# Reading an Interface: A Nanobody on a PepSY Domain

The target is a PepSY domain-containing protein from Alphaproteobacteria, and the binder is a nanobody, a single antibody domain that recognizes its target mainly through three loops, CDR1 to CDR3. Everything reported here, structures and outcomes alike, is a computed prediction and not a laboratory measurement. Residues are numbered sequentially along each chain shown.

Target sequence: MTRTILTAAVFTLGATAALARPPENALPLSEILAAIEAEPNFGYFDEIDWDNDDGGHWDIEYYLTDGTEVNIEVDPVTGERR

Starting nanobody: EVQLVESGGGVVQPGGSLRLSCAASGSIFRIYEMAWYRQAPGKQRELVALIGDGGRIFSADSVKGRFTISRVNAKDTVYLQMNSLRPEDTALYYCYMLLESGGSYRAYWGQGTLVTVSS

Backbone model:
């Protein structure tokens, strides 16, 4: 009477992939946007995206009152442009 | 798909009043800010009034004391009460909203509603 019992240890790596997000110590986005809105010739925002590349940053597109398009990358922790 | 639906434009005599409204349809997310812009023939589009996150309000000097922006969050709607209208207020008035969805923010514009102030 011969039985082979195969016991497999199942490693579940099934943690649900989280959407990319700013770090928990990031400034509130509202603070970052308010600083940009304070610029003398600020017109309006068009698009704001989180980008995980290069350690993570905000990609912000806005327009000046004369219609000039501005595209910046903003560090979420410091609020500095790069 | 989000659409902004404007209404309330028309022809009015100087000194008259109009109320513009703009509702977001299909919005299921947070509205960061709402505004009215206007563009007269041959001029750049200019900010008229803005109501921001936290209730911050801005009005252009040219309309201050005459125009009042307000919002009703339960309806995703922004209003512009326009009093003491002048011929120089004649313009195409655009609704603007900055909407948050999925961690991203996008600007949406209405098609514009025409305000004509003529004697």
């Amino acid at each position: 009477m011969t039985r082979t019992i195969l016991t497999a240890a199942v490693f579940t790596l099934g943690a649900t992939a989280a959407l990319a997000r700013p770090p928990e110590n990031a400034l509130p986005l509202s603070e970052i946007l308010a600083a940009i809105e304070a610029e003398p010739n600020f017109g309006y925002f068009d698009e704001i995206d989180w980008d995980n590349d290069d350690g993570g940053h905000w990609d912000i597109e806005y327009y000046l009152t004369d219609g000039t398009e501005v595209n910046i990358e903003v560090d979420p922790v410091t609020g500095e442009r790069r | 798909e989000v659409q902004l639906v404007e209404s309330g434009g028309g022809v009015v005599q100087p000194g008259g009043s109009l109320r513009l409204s703009c509702a977001a349809s299909g919005s299921i997310f947070r509205i960061y800010e709402m505004a009215w812009y206007r563009q007269a023939p041959g001029k750049q589009r200019e900010l008229v009034a803005l109501i921001g996150d936290g209730g911050r309000i801005f009005s252009a000097d040219s309309v201050k004391g005459r125009f009042t922006i307000s919002r009703v969050n339960a309806k995703d709607t922004v209003y512009l009460q326009m009093n003491s209208l002048r011929p120089e207020d004649t313009a195409l008035y655009y609704c603007y909203m900055l909407l948050e969805s999925g961690g991203s923010y996008r600007a949406y514009w209405g098609q514009g509603t025409l305000v004509t102030v003529s004697s």

In the predicted complex, the nanobody lies across a target helix (Leu29 to Glu37) and a neighboring strand region (Gly43 to Trp50). The surface mixes greasy side chains, such as Leu29, Phe45 and Ile48, with acidic ones, such as Glu37, Glu47 and Asp49.

CDR3 does most of the work. Binder Tyr105 rests against target Leu29 and Ile48 and pairs backbone to backbone with Ile48. Binder Ala107 pairs the same way with Asp46. Binder Tyr96 lies against Tyr44, and its side chain hydrogen-bonds to the backbone of Phe45. Leu98 touches Phe45, Ser104 hydrogen-bonds to Asp49, and Arg106 forms salt bridges with Glu47 and Asp49. From CDR1, Tyr32 meets Ser30 and Leu33, while Glu33 sits near target Glu37, which carries the same charge. Framework residues Tyr37 and Trp109 add contacts to Tyr44.

Each variant below is built on the working design, meaning the best design so far.

## 1. Y96D + R106G

Our calculations indicate that Y96D + R106G strongly disfavors complex formation with the target. The working design is still the starting nanobody.

Before the change, Tyr96 covers target Tyr44 and bonds to the backbone of Phe45, while Arg106 pairs with Glu47 and Asp49. Afterward the model finds no placement it trusts, so there are no new contacts to read. Both replacements plausibly hurt: one puts a negative charge near an acidic surface, and the other removes a positive charge. The pair cannot tell us which matters more.

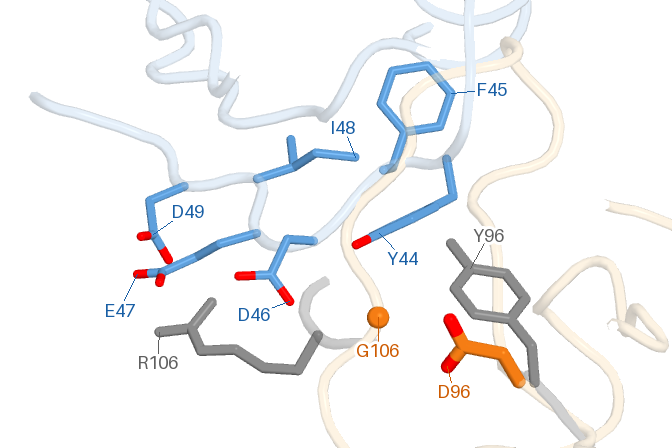
Close-up of Y96D + R106G laid onto the earlier design's pose, with old side chains in gray, new ones in orange and target residues Tyr44 to Asp49 in blue. Here and below, any dashes link polar atoms that lie close in one sampled model; the discussion ignores those that don't recur across predictions.

## 2. S104R

Relative to the working design, S104R is predicted to strengthen the association with the target. Arg104 is carried forward.

Ser104, in CDR3, hydrogen-bonds to target Asp49. Arg104 gives up that bond and only grazes Ile48 and Asp49. Nearby, binder Tyr105 gains contact with Trp58, while Arg106 loses its salt bridge to Glu47. The contacts alone do not clearly account for the gain. One possible inference is that a positive charge is welcome near acidic Asp49, even without a firm contact.

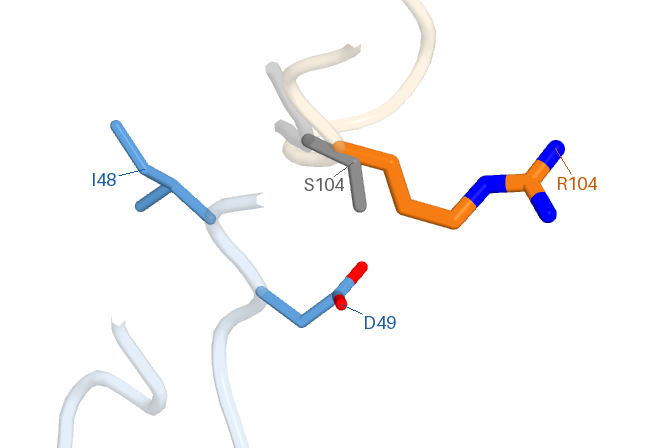
Close-up of S104R beside target residues Ile48 and Asp49.

## 3. D53N + Y105F

Grafting D53N + Y105F onto the working design leaves its predicted grip on the target about the same. Neither replacement is carried forward.

Residue 53, in CDR2, lies at the edge of the interface, and both Asp53 and Asn53 make only slight contact with target Ser30. In CDR3, Phe105 keeps everything Tyr105 had: Leu29, Ile48 and Trp58 against the ring, and the backbone pairing with Ile48. Phenylalanine is tyrosine without the hydroxyl, and that group had no listed bond to lose, which probably explains the small effect.

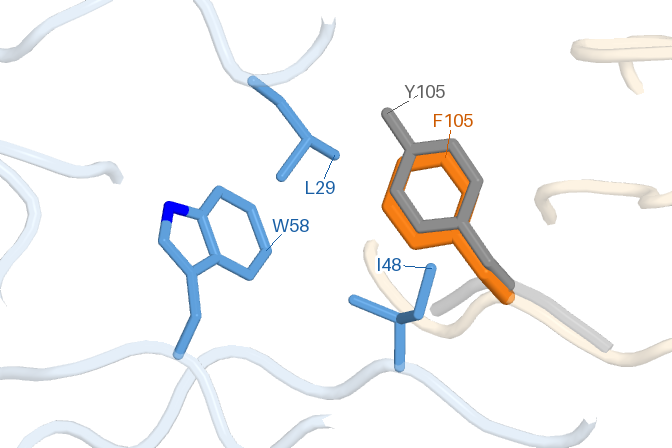
Close-up of Y105F beside target residues Leu29, Ile48 and Trp58.

## 4. Y32L + L98A

For the Y32L + L98A variant, the predicted strength of binding shrinks greatly. The working design stands.

Tyr32 of CDR1 had been resting on target Ser30 and Leu33, and Leu98 of CDR3 on Phe45. With both replaced, the model offers no reliable pose. Each new side chain is smaller than the old one, so lost hydrophobic cover is a reasonable inference. Because the two changes came together, the damage cannot be assigned to either.

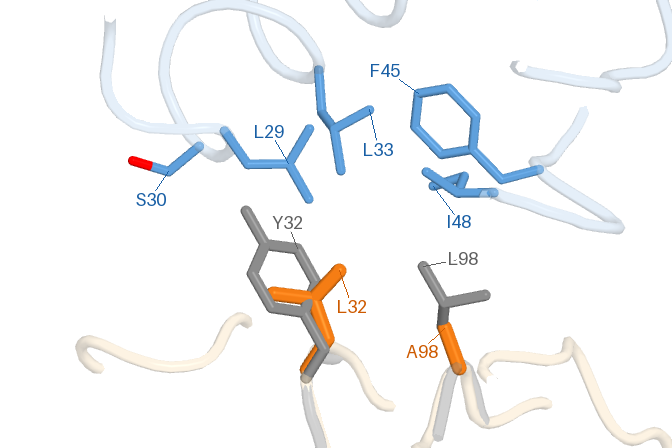
Close-up of Y32L + L98A laid onto the earlier design's pose, near target residues Leu29, Ser30, Leu33, Phe45 and Ile48.

## 5. Y105F

Y105F, now tried alone, seems to leave predicted affinity about where it was. Tyr105 stays in the working design.

The contacts match as well. Phe105 still lies against target Leu29, Ile48 and Trp58, and its backbone still pairs with Ile48. The aromatic ring appears to be the useful part of this side chain, with the hydroxyl adding little that the model can detect.

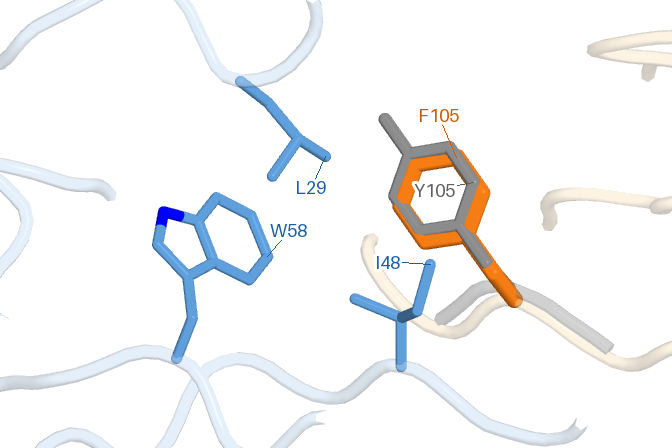
Close-up of Y105F on its own, beside target residues Leu29, Ile48 and Trp58.

## 6. Y105N

Our calculations indicate that Y105N disfavors complex formation with the target. Tyr105 is kept.

Asn105 holds the backbone pairing with Ile48, and its side chain adds a hydrogen bond to the backbone of that same residue. It still touches Ile48 but no longer reaches Leu29 or Trp58. Elsewhere, binder Tyr32 trades Leu33 for Leu29, and Leu98 gains Ile48. The extra hydrogen bond does not seem to make up for the lost ring: a small polar side chain covers less of this greasy patch.

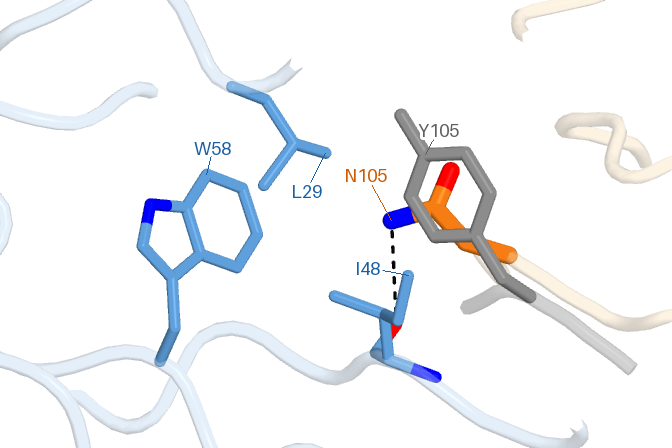
Close-up of Y105N beside target residues Leu29, Ile48 and Trp58.

## 7. E33R + L98M

Relative to the working design, E33R + L98M is predicted to strengthen the association with the target. Both replacements are carried forward.

In CDR1, Glu33 faced target Glu37, negative against negative. Arg33 instead forms a salt bridge with Glu37 and also touches Phe45. In CDR3, Met98 keeps Leu98's contact with Phe45 and adds Asp46 and Ile48. Tyr32 gains Leu29, while binder Arg56 gives up its own salt bridge with Glu37. Reversing the charge at position 33 is an attractive explanation, but the pair does not show how much methionine contributes.

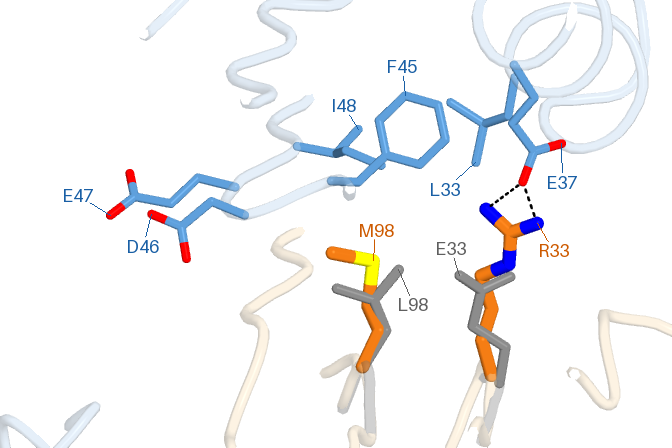
Close-up of E33R + L98M with the old binder laid onto the new pose, near target residues Leu33, Glu37, Phe45, Asp46, Glu47 and Ile48.

## 8. Y105R

Grafting Y105R onto the working design greatly loosens its predicted grip on the target. Tyr105 remains.

Tyr105 sits among Leu29, Ile48 and Trp58, with its backbone paired to Ile48. Once arginine takes its place, the model cannot settle on a dependable arrangement. The likely reason is polarity: a charged side chain is poorly suited to a mostly hydrophobic pocket, even on a target with many acidic residues nearby.

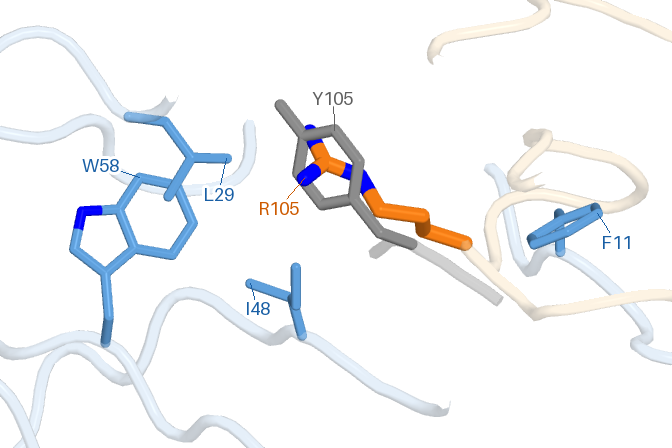
Close-up of Y105R laid onto the earlier design's pose, near target residues Phe11, Leu29, Ile48 and Trp58.

## 9. Y32I

For the Y32I variant, the predicted strength of binding shrinks. Tyr32 stays.

In the working design, Tyr32 lies against target Leu29 and Leu33. Ile32 keeps no lasting contact with the target. Isoleucine is hydrophobic too, so greasiness alone does not seem to be enough here; the larger aromatic ring probably covers the helix better.

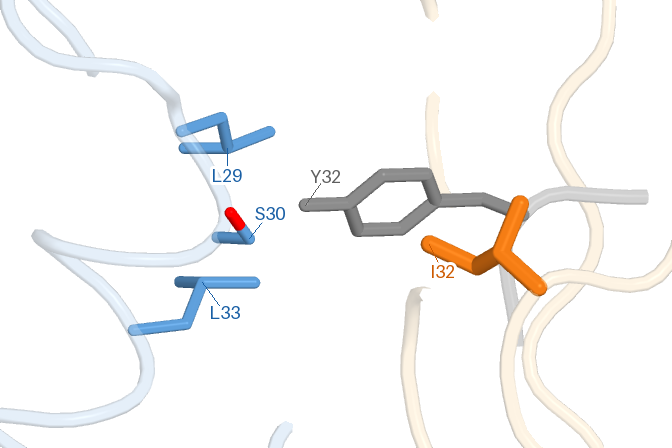
Close-up of Y32I beside target residues Leu29, Ser30 and Leu33.

## 10. R104K

R104K seems to leave predicted affinity about the same. Arg104 is retained.

Lysine and arginine behave alike in this spot, each brushing Ile48 and Asp49 without a firm contact. Both carry a positive charge, which fits the idea that charge near Asp49 matters more than the exact shape of the side chain.

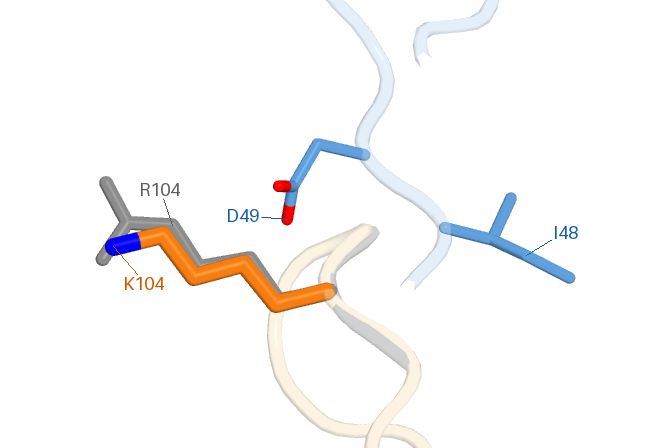
Close-up of R104K beside target residues Ile48 and Asp49.

## 11. R33S

Our calculations indicate that R33S strongly disfavors complex formation with the target. Arg33 is kept.

Arg33 had a salt bridge with Glu37 and contact with Phe45. Ser33 has only a glancing contact with Glu37, and the whole binder shifts. In the new pose, Tyr32 touches Ser30, Leu50 meets Glu37, and Arg106 regains its salt bridge with Glu47. Meanwhile Gln44 lets go of Thr65, and Met98 of Asp46. Serine is short and uncharged, so the loss of the charge pairing with Glu37 is the likeliest cause.

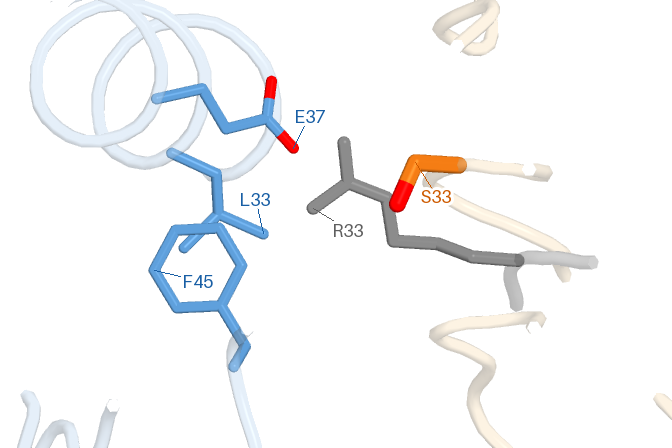
Close-up of R33S beside target residues Leu33, Glu37 and Phe45.

## 12. A107H

Relative to the working design, A107H is predicted to weaken the association with the target severely. Ala107 stays.

Ala107 sits close to target Asp46, touching it and pairing with it backbone to backbone. With His107 no trustworthy pose emerges. Histidine is much bulkier than alanine, so crowding at this close contact is a fair inference, though without a pose it cannot be checked.

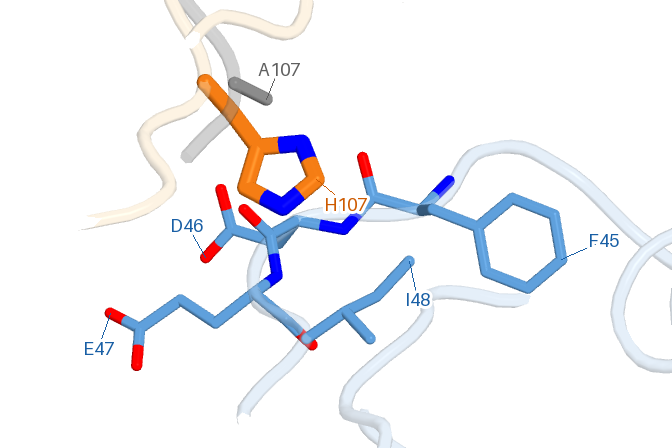
Close-up of A107H laid onto the earlier design's pose, near target residues Phe45 to Ile48.

## 13. Y96D

Grafting Y96D onto the working design greatly loosens its predicted grip on the target. Tyr96 remains.

This tests one half of the first variant alone, on a now different background. Tyr96 offers a ring to Tyr44 and a side-chain hydrogen bond to the backbone of Phe45; with Asp96, the predicted complex loses its definition. Aspartate has no ring and brings a negative charge to an acidic neighborhood. Here, at least, this replacement is damaging without any change at Arg106.

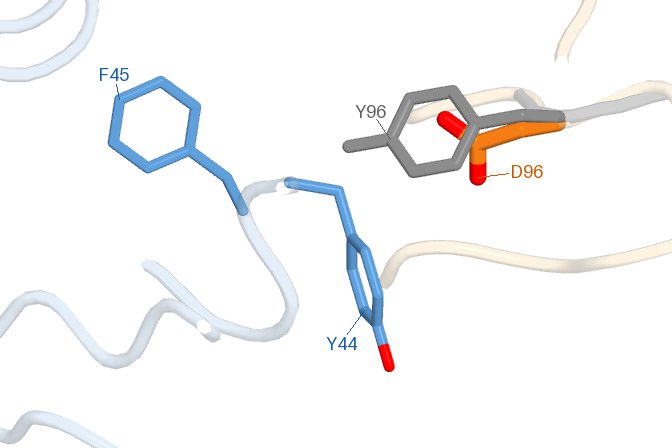
Close-up of Y96D laid onto the earlier design's pose, near target residues Tyr44 and Phe45.

## 14. R104L + Y105W

For the R104L + Y105W variant, the predicted strength of binding shrinks greatly. Arg104 and Tyr105 both stay.

The old pair combined a positive charge near Asp49 with a ring against Leu29, Ile48 and Trp58. The new pair yields no pose worth interpreting. Leucine removes the charge, and tryptophan is larger than tyrosine; either could be at fault, and this variant does not separate them.

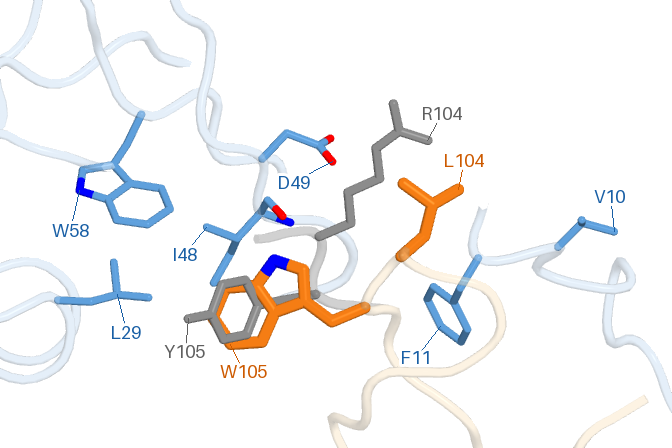
Close-up of R104L + Y105W laid onto the earlier design's pose, near target residues Val10, Phe11, Leu29, Ile48, Asp49 and Trp58.

## 15. G103L

G103L seems to enhance predicted affinity. Leu103 is carried forward.

Gly103, in CDR3, has no side chain beyond hydrogen and makes only marginal contact with the target between Ile48 and Trp50 and at Trp58. Leu103 reaches Arg21, Pro22 and Trp50, and its backbone pairs with that of Trp50. There is a cost, as Tyr32 loses Leu29 and Arg33 loses Phe45. The new hydrophobic contact probably outweighs it.

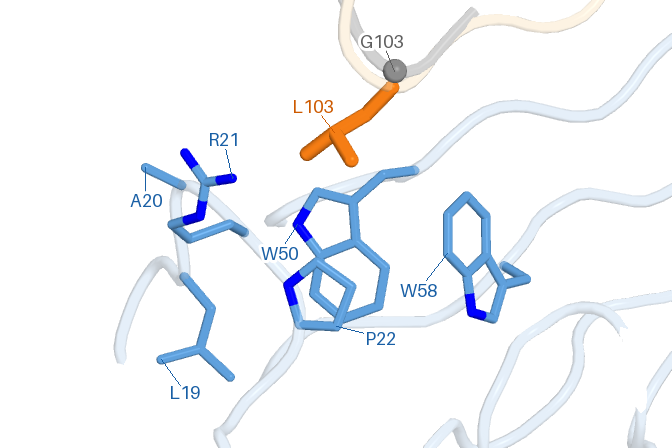
Close-up of G103L beside target residues Leu19, Ala20, Arg21, Pro22, Trp50 and Trp58.

## 16. Y96W + R106K

Our calculations indicate that Y96W + R106K is roughly neutral toward complex formation with the target. Tyr96 and Arg106 are kept.

Trp96 still hydrogen-bonds through its side chain to the backbone of Phe45, but now rests on Phe45 instead of Tyr44. Lys106 merely skims Asp46 and Glu47, where Arg106 had contact with Glu47 and a salt bridge with Asp49. Met98 also loses Asp46. Tryptophan preserves both aromaticity and the hydrogen bond, which may be why the pair is tolerated, though one change could be masking the other.

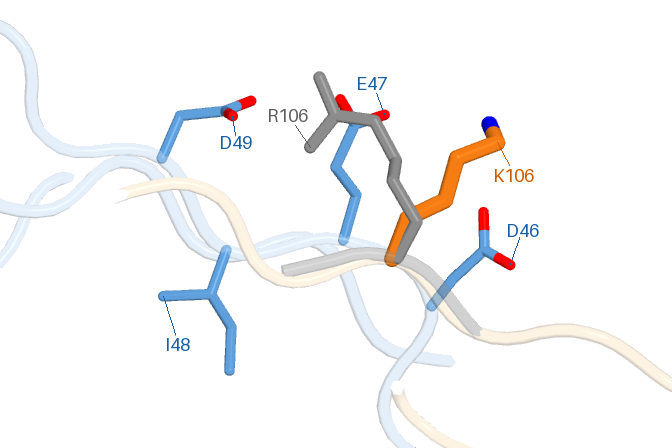
Close-up of R106K beside target residues Asp46, Glu47, Ile48 and Asp49.

## 17. R33V

Relative to the working design, R33V is predicted to weaken the association with the target. Arg33 stays.

Arg33 pairs with Glu37 through a salt bridge, whereas Val33 holds no stable contact at all. Valine is uncharged and cannot answer the acid opposite, the same shortcoming inferred for serine.

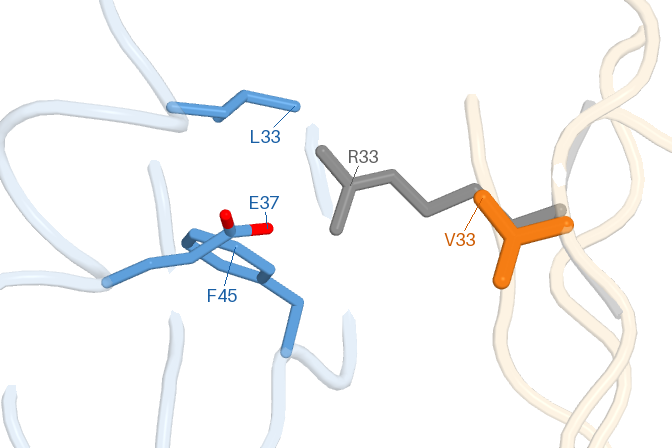
Close-up of R33V beside target residues Leu33, Glu37 and Phe45.

## 18. R104F

Grafting R104F onto the working design greatly loosens its predicted grip on the target. Arg104 is retained.

Arg104 had only light contact with Ile48 and Asp49, yet with Phe104 the model loses any convincing pose. Phenylalanine brings bulk and greasiness but no charge, in keeping with the preference for a positive side chain near Asp49.

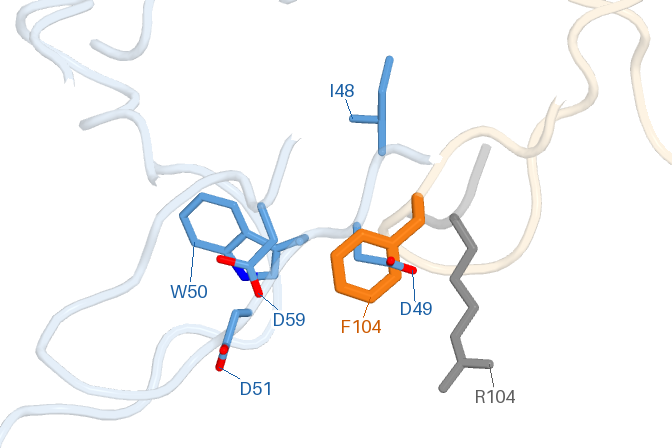
Close-up of R104F laid onto the earlier design's pose, near target residues Ile48, Asp49, Trp50, Asp51 and Asp59.

## The design that emerges

The best design overall is the one that stands after G103L. It carries E33R, L98M, G103L and S104R, and it is predicted to bind far better than the starting nanobody, in a pose the model holds with confidence.

Final nanobody: EVQLVESGGGVVQPGGSLRLSCAASGSIFRIYRMAWYRQAPGKQRELVALIGDGGRIFSADSVKGRFTISRVNAKDTVYLQMNSLRPEDTALYYCYMMLESGLRYRAYWGQGTLVTVSS

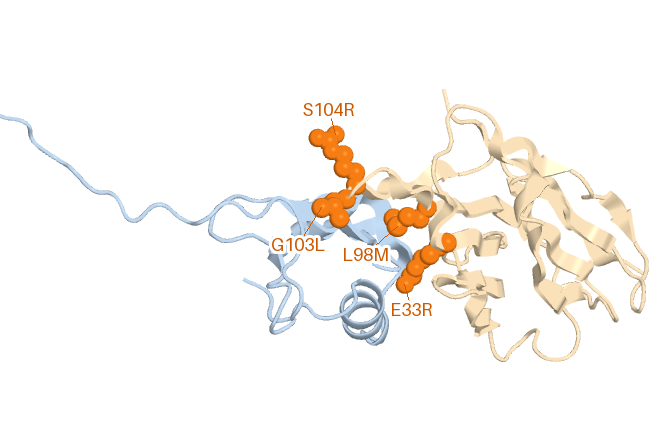
The whole final complex, with the target in pale blue, the binder in pale orange and the side chains that differ from the start as orange spheres.

## What this target wants from a binder

The predictions favor a binder that matches both characters of this surface, its acids and its greasy patches.

Opposite Glu37, position 33 favors arginine: glutamate shares the acid's charge, and serine and valine both lose ground. Near Asp49, position 104 favors a positive charge, with lysine as good as arginine and phenylalanine far worse. Leucine there failed only alongside another change.

The hydrophobic patch formed by Leu29, Ile48 and Trp58 calls for an aromatic ring at position 105. Tyrosine and phenylalanine serve equally, while asparagine and especially arginine do not; tryptophan was tried only with R104L, so it remains open. Position 32 also favors tyrosine over isoleucine against the helix. At position 96, an aromatic side chain that can hydrogen-bond to the backbone of Phe45 looks best, and aspartate is to be avoided. Leucine at 103 makes good use of the surface around Pro22 and Trp50, and alanine at 107 suits the close approach to Asp46 far better than histidine.

Some lessons stay tentative. Methionine at 98 arrived with E33R, so its own value is unproven, and position 106 was changed only together with position 96. Arginine there makes sensible contacts with Glu47 and Asp49, but how much it matters is unsettled.